Substitutions in a nanobody against a Tc1-like transposase protein

The target is the Tc1-like transposase DDE domain-containing protein from Streptomycetaceae.

Target sequence, possibly one domain of the protein: MIGLYLDPPGGAVVLSIDEKTQIQALDRTQPVLPVAFGASEKRTADYVRHGTTNLFAALNVTTGEVLGECKPSRNGKDFLAFLKKAVKPHAGKDIHVVLDNLSTHTTPEVKEWLAKNPHVHFHFTPVGSSWLNQIEIWFGLLTRQSIRRGTFASVNVLIKQIRDYINTWNTTAKPFTWTATAGDVLAKVRLVATNAKKLVNNNAN

Starting nanobody, numbered sequentially along the chain: EVQLVESGGGVVQPGGSLRLSCVASRIDDDIDGIAWYRQTPGNQRDWLATITDTGSTYYADSVKGRFTVSRDNAKNTVYLQMNSLRPEDTALYYCRDVLYNYWGQGTLVTVSS

Structure prediction before any mutation:
């Protein structure tokens, strides 16, 4: 898993794929009051909820480019349709897909498609290892920089703002790893392993 | 998690036949879809054939009609039957779990007189 991010196979493409579910189109009816830092309970402004959408997204780990598609549902057929779109630009290359192990990602239709497309390789993240899936970091940026700063009179307005965020992101896209060195990632991995060994040794006392 | 082991490689004359096996190393693990690849020195691995967990088969054009992939679920084994072997079929042969992307260690096939 980590080796795909740090030293991908030559000529291969690495995609980080996930879904962000139940993104709400919130319409603020009053000015948003400043949130006091350190307050034990934040006062919520009145909102009108106009519906939700789901977002499928693929991050090209090498380029930092994002492909995104909003859908009203996120079933296995939606996933497979999105996966086909995400891999299509990379014809002729080996494609490594980092994703979580959900039942919608392991349907008979996905398995059959993988059998027909032997250049596509799934790499499932372990349970509780969302920090290994770089698209989750990007979802955090989308939420903080776009969704939480907006007001949306409809789901279609929300979808347009998500598309606009992606288009802007892609004009200056760079790999996430430019903000962290390979040494920084390996140090975090070593620290986790060291702390786990420390914990086991202390319990053995 | 599935651990895969290839066997059945060896030396065979041109025009000959050979059957490779791919097994899961743990008796309680069921194998899923399995794809066969081969690799010559200095080249990328080439896909040859795939068999799904339900028995559907797919072949690369270069081996259609000569190679047949099959499975025996009772033995938790996938086979690659290679007929009409040519010197250019000389390679290290690998099996891969299609869904979870686990690889075997490879088994060497040499086709020479």
């Amino acid at each position: 898993m980590i080796g795909l991010y740090l030293d991908p196979p030559g000529g291969a493409v690495v995609l980080s794929i996930d879904e962000k579910t139940q993104i709400q189109a919130l319409d603020r009816t009053q000015p948003v009051l400043p949130v006091a830092f350190g307050a034990s309970e934040k006062r919520t402004a009145d909102y009108v909820r106009h519906g939700t959408t789901n977002l499928f997204a693929a991050l090209n780990v090498t380029t930092g480019e994002v492909l995104g598609e909003c859908k009203p549902s996120r079933n296995g057929k939606d996933f497979l349709a999105f996966l086909k779109k995400a891999v299509k630009p990379h014809a002729g290359k080996d494609i490594h897909v980092v994703l979580d192990n959900l039942s919608t990602h392991t349907t008979p239709e996905v398995k059959e498609w993988l059998a027909k497309n032997p250049h596509v390789h799934f790499h499932f993240t372990p349970v509780g290892s969302s920090w290994l899936n770089q698209i989750e970091i990007w979802f955090g940026l989308l939420t903080r920089q776009s969704i939480r700063r907006g007001t949306f009179a409809s789901v279609n307005v929300l979808i347009k703002q998500i598309r606009d965020y992606i288009n802007t992101w892609n004009t200056t896209a760079k790999p996430f790893t430019w903000t962290a060195t390979a040494g920084d990632v390996l140090a975090k991995v070593r620290l986790v392993a060291t702390n786990a060994k420390k914990l086991v040794n202390n319990n053995a006392n | 998690e599935v651990q895969l082991v290839e066997s059945g490689g060896g030396v065979v004359q041109p025009g000959g036949s050979l059957r490779l096996s791919c097994v899961a190393s743990r008796i309680d693990d069921d194998i899923d879809g399995i794809a066969w690849y081969r690799q010559t020195p200095g080249n990328q691995r080439d896909w040859l054939a795939t068999i799904t967990d339900t028995g559907s088969t797919y072949y690369a054009d270069s081996v259609k009609g000569r190679f047949t992939v099959s499975r025996d679920n009772a033995k938790n084994t996938v086979y690659l039957q290679m007929n009409s072997l040519r010197p250019e079929d000389t390679a290290l042969y690998y099996c891969r779990d299609v869904l979870y992307n686990y690889w075997g260690q490879g088994t060497l096939v040499t086709v020479s007189s």

All structures and binding effects here are computed predictions, not experimental findings.

The first mutant carries R96T and V98P in CDR3 and is predicted to bind far less well than the starting design, our initial baseline. Binder R96 hydrogen-bonds to the backbone of target P118 and V120, and both bonds to and packs against target H121, while binder V98 rests on target L114. Threonine lacks arginine's reach, and proline restricts the loop's backbone. Either could explain why the mutant has no reliable pose, and neither is kept.

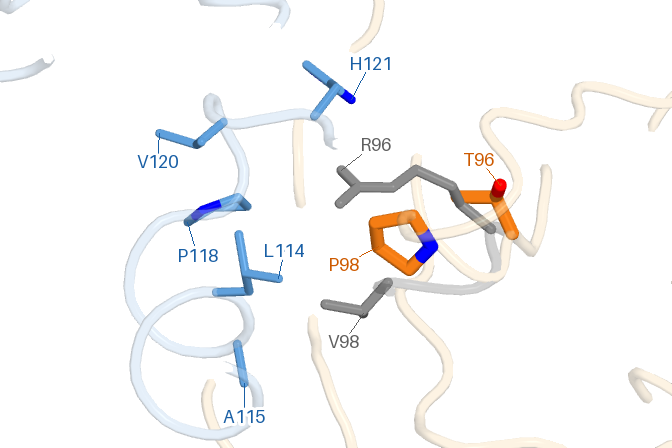
R96T and V98P laid onto the earlier pose near target L114, P118, V120 and H121, with old side chains gray, new ones orange and target residues blue. In every panel, a dashed line is a polar contact in that particular model; the description keeps to bonds found in a majority of the models.

D29S with T52N leaves the nanobody a stronger predicted binder. Binder position 29, in CDR1, makes no lasting contact before or after. In CDR2, T52 only grazes E112 and A115 on a target helix, whereas the longer asparagine hydrogen-bonds to E112. An amide is a natural donor to a carboxylate, but the pair does not tell us which substitution helps. This mutant becomes the baseline.

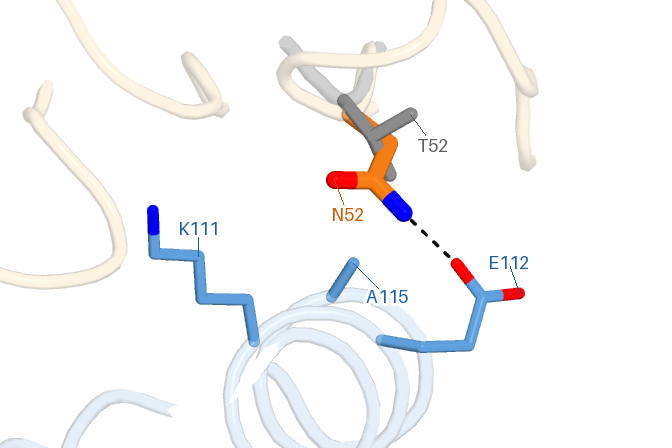
T52N beside target K111, E112 and A115.

Given D32S and V98A, we expect greatly diminished binding. In the baseline, D32 of CDR1 lies against target K111 and forms a salt bridge with it, and binder V98 contacts target L114. The mutant cannot be placed with confidence. Serine gives up the charge and alanine much of the nonpolar surface, so both may contribute.

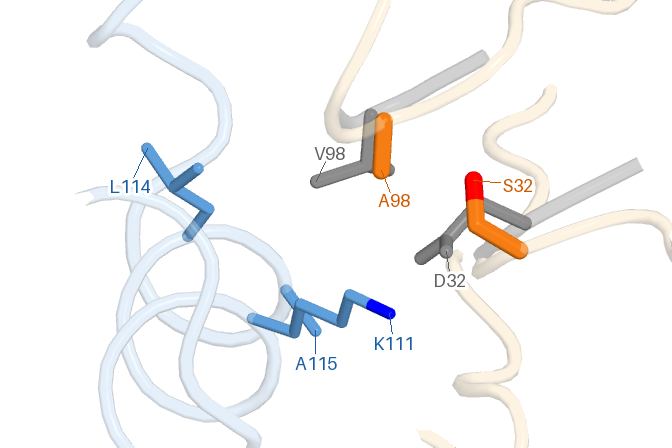
D32S and V98A with target K111, L114 and A115.

Carrying V98T alone, the binder underperforms the baseline in predicted binding. Threonine is about the size of valine but trades a methyl group for a hydroxyl, and it only brushes target L114 where valine packs against it. Binder D32 also stops packing against target K111. A polar group seems a poorer partner for that leucine in this baseline, so valine stays.

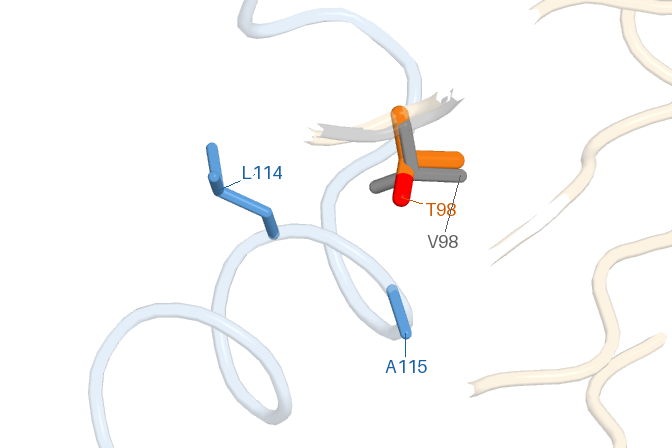
V98T next to target L114 and A115.

S56V with Y58L, both in CDR2, makes a far weaker predicted binder, with no dependable pose. Binder S56 hardly reaches target E112, but binder Y58 hydrogen-bonds to it and lies across target A115 and K116. Leucine has neither the hydroxyl nor the flat ring. Losing the tyrosine is the likelier cause, although valine at 56 may add to the cost.

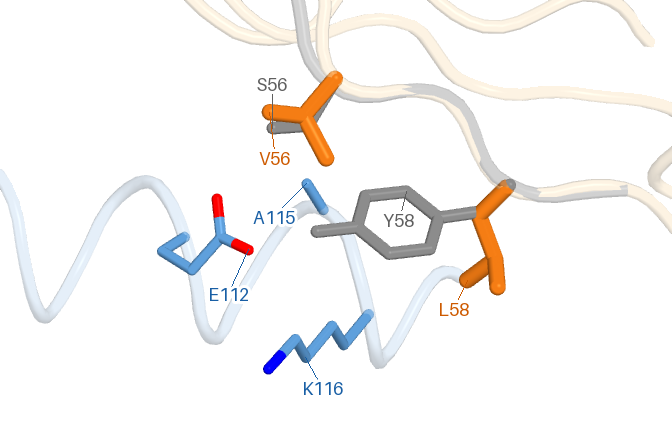
S56V and Y58L laid onto the earlier pose, with target E112, A115 and K116.

With N52D and S56N, expected binding is about unaltered. Binder D52 loses the hydrogen bond to target E112 and just grazes target A115, while binder N56 makes no steady contact. Binder Y58 loses its bond to E112 as well. The contacts do not explain why these losses cost so little. The baseline stays as it is.

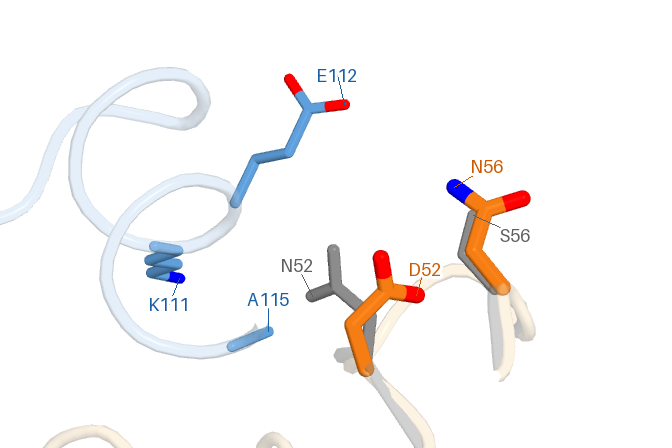
N52D and S56N near target K111, E112 and A115.

The mutant carrying N52T and Y100W roughly matches the baseline in predicted binding and is not kept. Restoring threonine removes the bond from binder position 52 to target E112. In CDR3, tryptophan keeps tyrosine's contact with target F124 and extends to target N101, while the binder's own N101 stops packing against target H121. These effects may cancel, or each may simply be small.

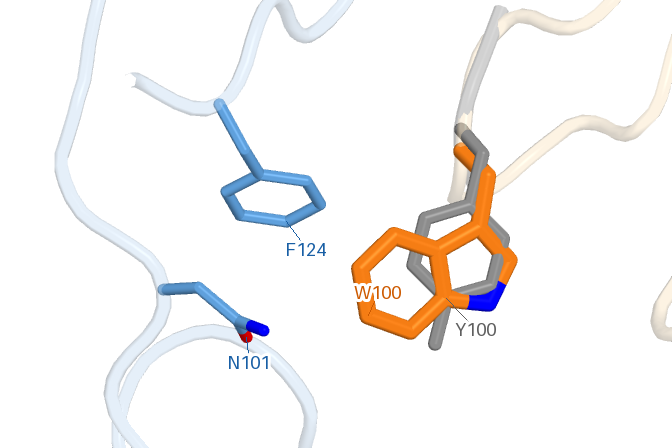
Y100W with target N101 and F124.

Y58Q with N101S leaves the nanobody a much weaker binder in the prediction, and its placement becomes uncertain. Glutamine can form hydrogen bonds but cannot reproduce the ring that binder Y58 lays over target A115 and K116. Binder N101 bonds to and packs against H121 on a target strand, which the shorter serine may not reach. Two parts of the interface change at once, so we cannot divide the loss between them.

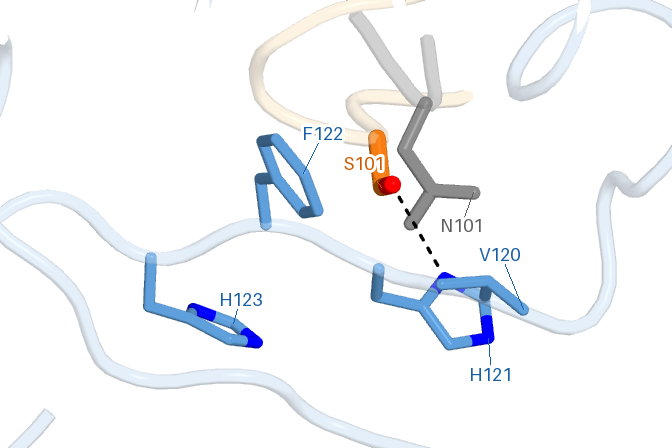
Binder N101S beside target V120, H121, F122 and H123.

Given R96I and L99T, predicted binding is sharply diminished, and no trustworthy pose emerges. An isoleucine side chain cannot supply the hydrogen bonds that binder R96 makes to target H121 and the P118 backbone. Binder L99, also in CDR3, sits among target T106, K111 and F124. The smaller, more polar threonine probably fits that site less well, though either substitution could account for the result.

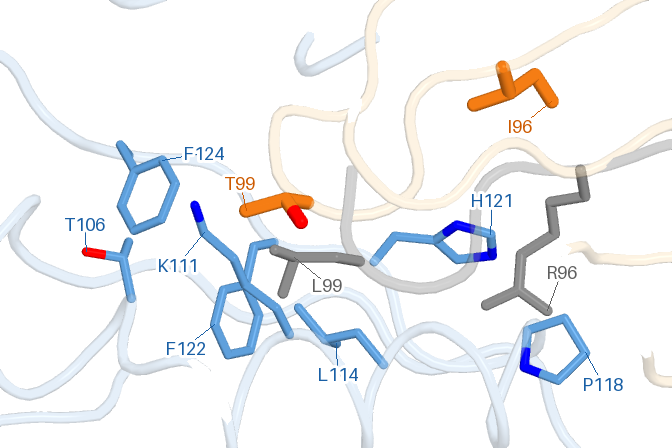
R96I and L99T among target T106, K111, P118, H121 and F124.

The binder carrying L99N and Y100Q is predicted to fall far short of the baseline. Binder L99 and Y100 both press against target F124, and L99 also meets target T106 and K111. With two amides in their place, the mutant has no convincing pose. A reasonable inference is that this patch needs nonpolar cover, since burying an amide without a bonding partner is costly.

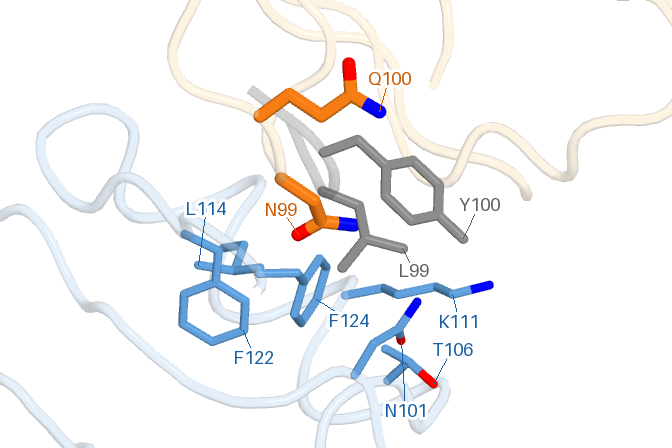
L99N and Y100Q laid onto the earlier pose, near target T106, K111 and F124.

D28I with S56N yields a stronger predicted binder, and both substitutions enter the baseline. Binder position 28, in CDR1, has no steady target contact as either residue, and position 56 only skims target E112 before and after. The contacts do not explain the gain. Removing a negative charge could alter the loop's shape or electrostatics, but that is conjecture.

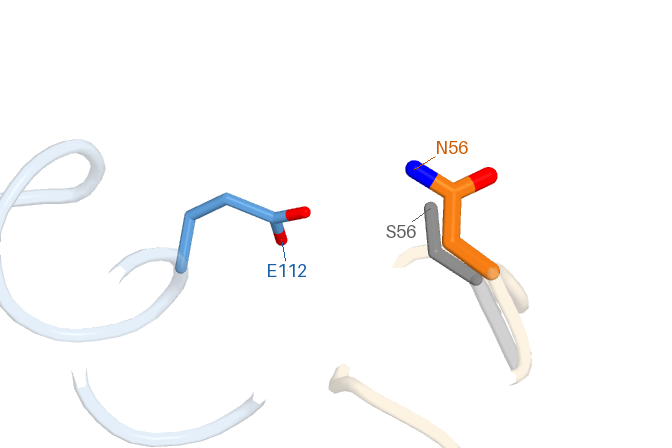
S56N beside target E112.

Given N52S, we expect improved binding, and this mutant becomes the baseline. Serine keeps the hydrogen bond to target E112, and binder T54 and N56 now bond to that glutamate too. The smaller side chain plausibly lets CDR2 gather more donors around the carboxylate. The gain comes despite some apparent costs: binder D53 sits close to the like charge of E112, binder R96 loses a backbone bond to target V120, and binder V98 no longer packs against target L114.

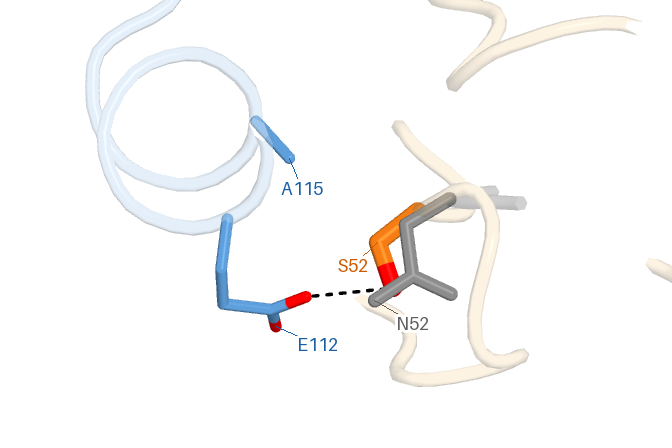
N52S with target E112 and A115.

Carrying V98T and Y100W, the binder is predicted to be on a par with this baseline, and neither change is kept. Binder V98 now only grazes target K111, L114 and A115, and threonine in its place packs against A115. Tryptophan again adds target N101 to the F124 contact. V98T may be tolerated here, unlike before, because there is no longer close packing against L114 to lose.

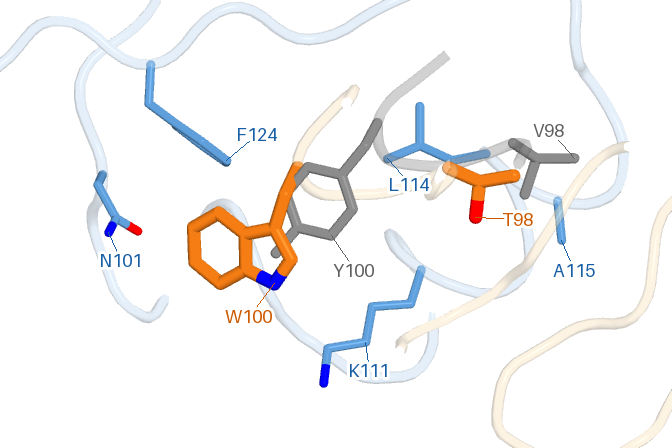
V98T and Y100W with target N101, L114, A115 and F124.

S52D with L99F leaves a far weaker predicted binder that cannot be reliably positioned. Aspartate replaces a hydrogen-bond donor to target E112 with a like charge, and phenylalanine may be too bulky for leucine's place among target T106, K111 and F124. The earlier tolerance of aspartate at binder position 52 casts suspicion on L99F. However, the bonding around E112 has since changed, so neither substitution is cleared.

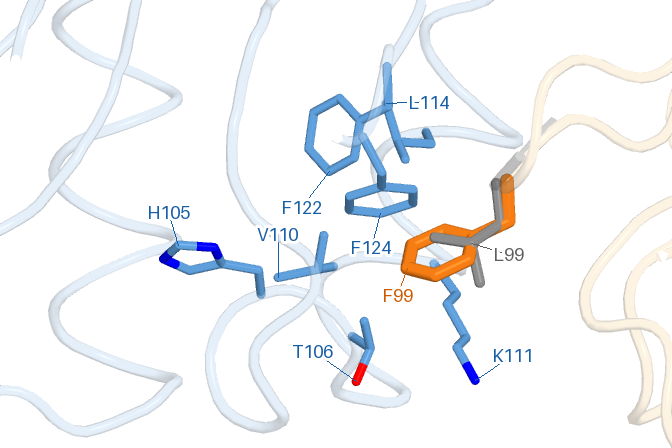
L99F among target T106, K111, L114, F122 and F124.

With Y58D and L99K, expected binding is greatly diminished, and the nanobody adopts a different pose. Neither new residue makes a steady contact, so binder position 58 loses target E112, A115 and K116, and position 99 loses target T106, K111 and F124. The old pose would put aspartate near E112 and lysine near K111, so repulsion may compound the lost packing.

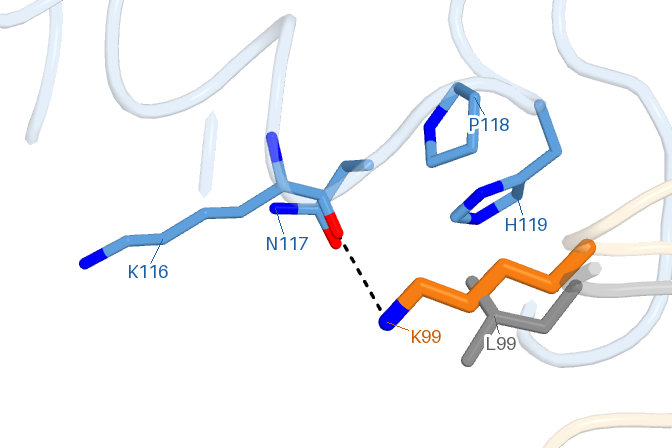
L99K with the old binder laid onto the new pose, near target K116, N117, P118 and H119.

The mutant carrying Y100W alone about matches the baseline in modelled binding. Both aromatic side chains pack against target F124, and the larger indole also reaches N101 in a target loop. With the substitution isolated, we can see that an added contact need not bring a predicted benefit. Tyrosine stays.

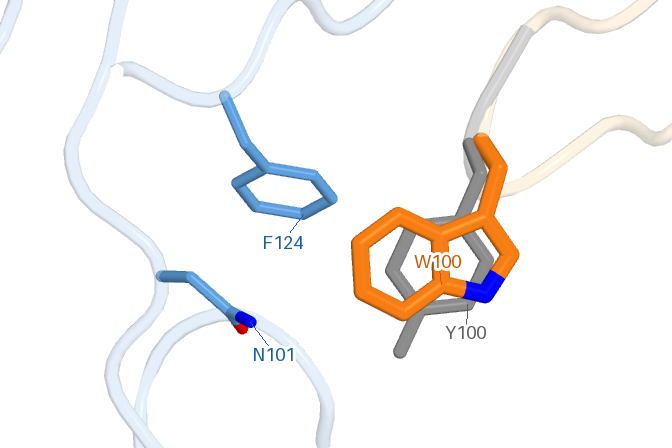
Y100W beside target N101 and F124.

N56H leaves the nanobody an about equally good predicted binder. Histidine, like asparagine, hydrogen-bonds to target E112 and packs against it. Each has a side-chain nitrogen that can donate to a carboxylate, which probably makes them interchangeable here. The baseline keeps asparagine.

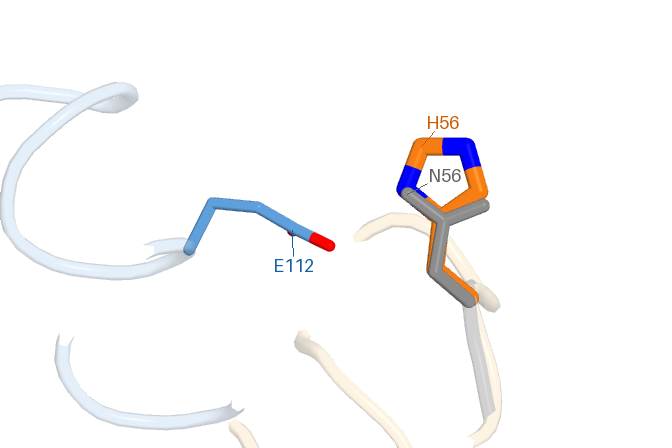
N56H next to target E112.

Given D53G and Y58V, predicted binding is much diminished, with no well-defined pose. Glycine removes the salt bridge from binder D53 to target K111 and may loosen CDR2, although it also removes a like charge near target E112. Valine cannot make tyrosine's bond to E112 and offers less surface to target A115 and K116. Either loss could dominate, and the baseline stands.

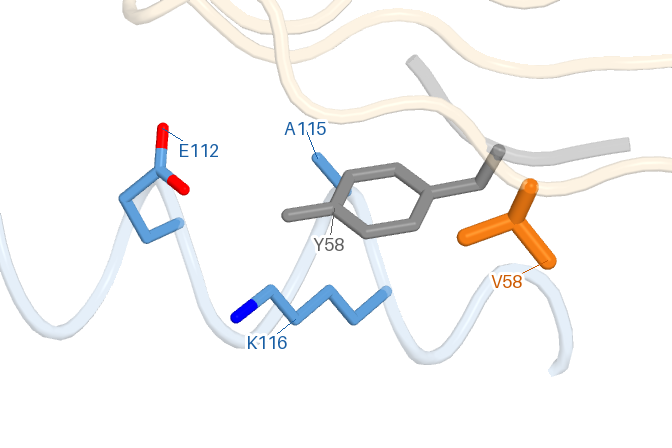
Y58V with target E112, A115 and K116.

The best design overall is therefore the baseline reached with N52S. It differs from the start by D28I, D29S, T52S and S56N, is predicted to bind far better, and has a confidently modelled interface.

Final sequence: EVQLVESGGGVVQPGGSLRLSCVASRIISDIDGIAWYRQTPGNQRDWLATISDTGNTYYADSVKGRFTVSRDNAKNTVYLQMNSLRPEDTALYYCRDVLYNYWGQGTLVTVSS

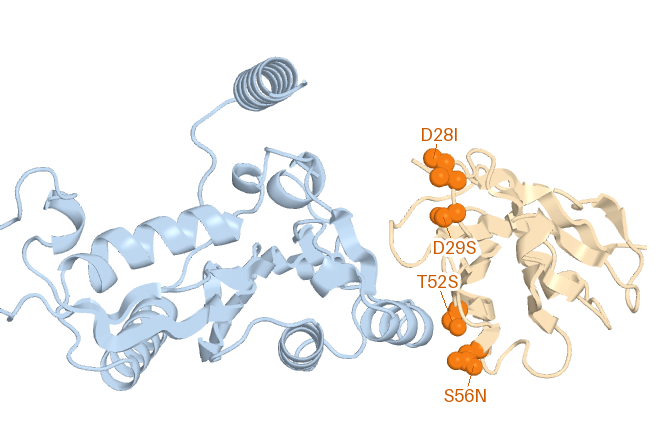
The whole final complex, with the target pale blue, the binder pale orange and the side chains that differ from the start as orange spheres.

Against this target, the predictions favor a binder that surrounds E112 on the helix with neutral hydrogen-bond donors. Binder S52, T54, N56 and Y58 supply them. Serine at 52 is the only gain traced to a single substitution, and histidine serves as well as asparagine at 56. The neighboring target K111 pairs with acidic side chains at binder 32 and 53. Tyrosine is favored at 58, where it also covers target A115 and K116. Every mutant replacing it fares far worse, although each carries a second substitution.

In CDR3, the predictions favor leucine at 99 against target T106, K111 and F124, and an aromatic residue, tyrosine or tryptophan, at 100 against F124. The polar binder residues R96 and N101 hold target H121, and valine is the safer choice at 98. Binder Y37 and W47 meet target P118, and binder T50 meets target A115, but these positions are untested. Binder I28 and S29 accompany predicted gains without steady contacts, so their role remains open.

The changes to avoid, judging mostly from paired substitutions, are removing the acids that face target K111, replacing binder Y58 or R96, shortening binder N101, putting proline or alanine at 98, giving up the ring at 100, and making position 99 polar, charged or bulkier than leucine.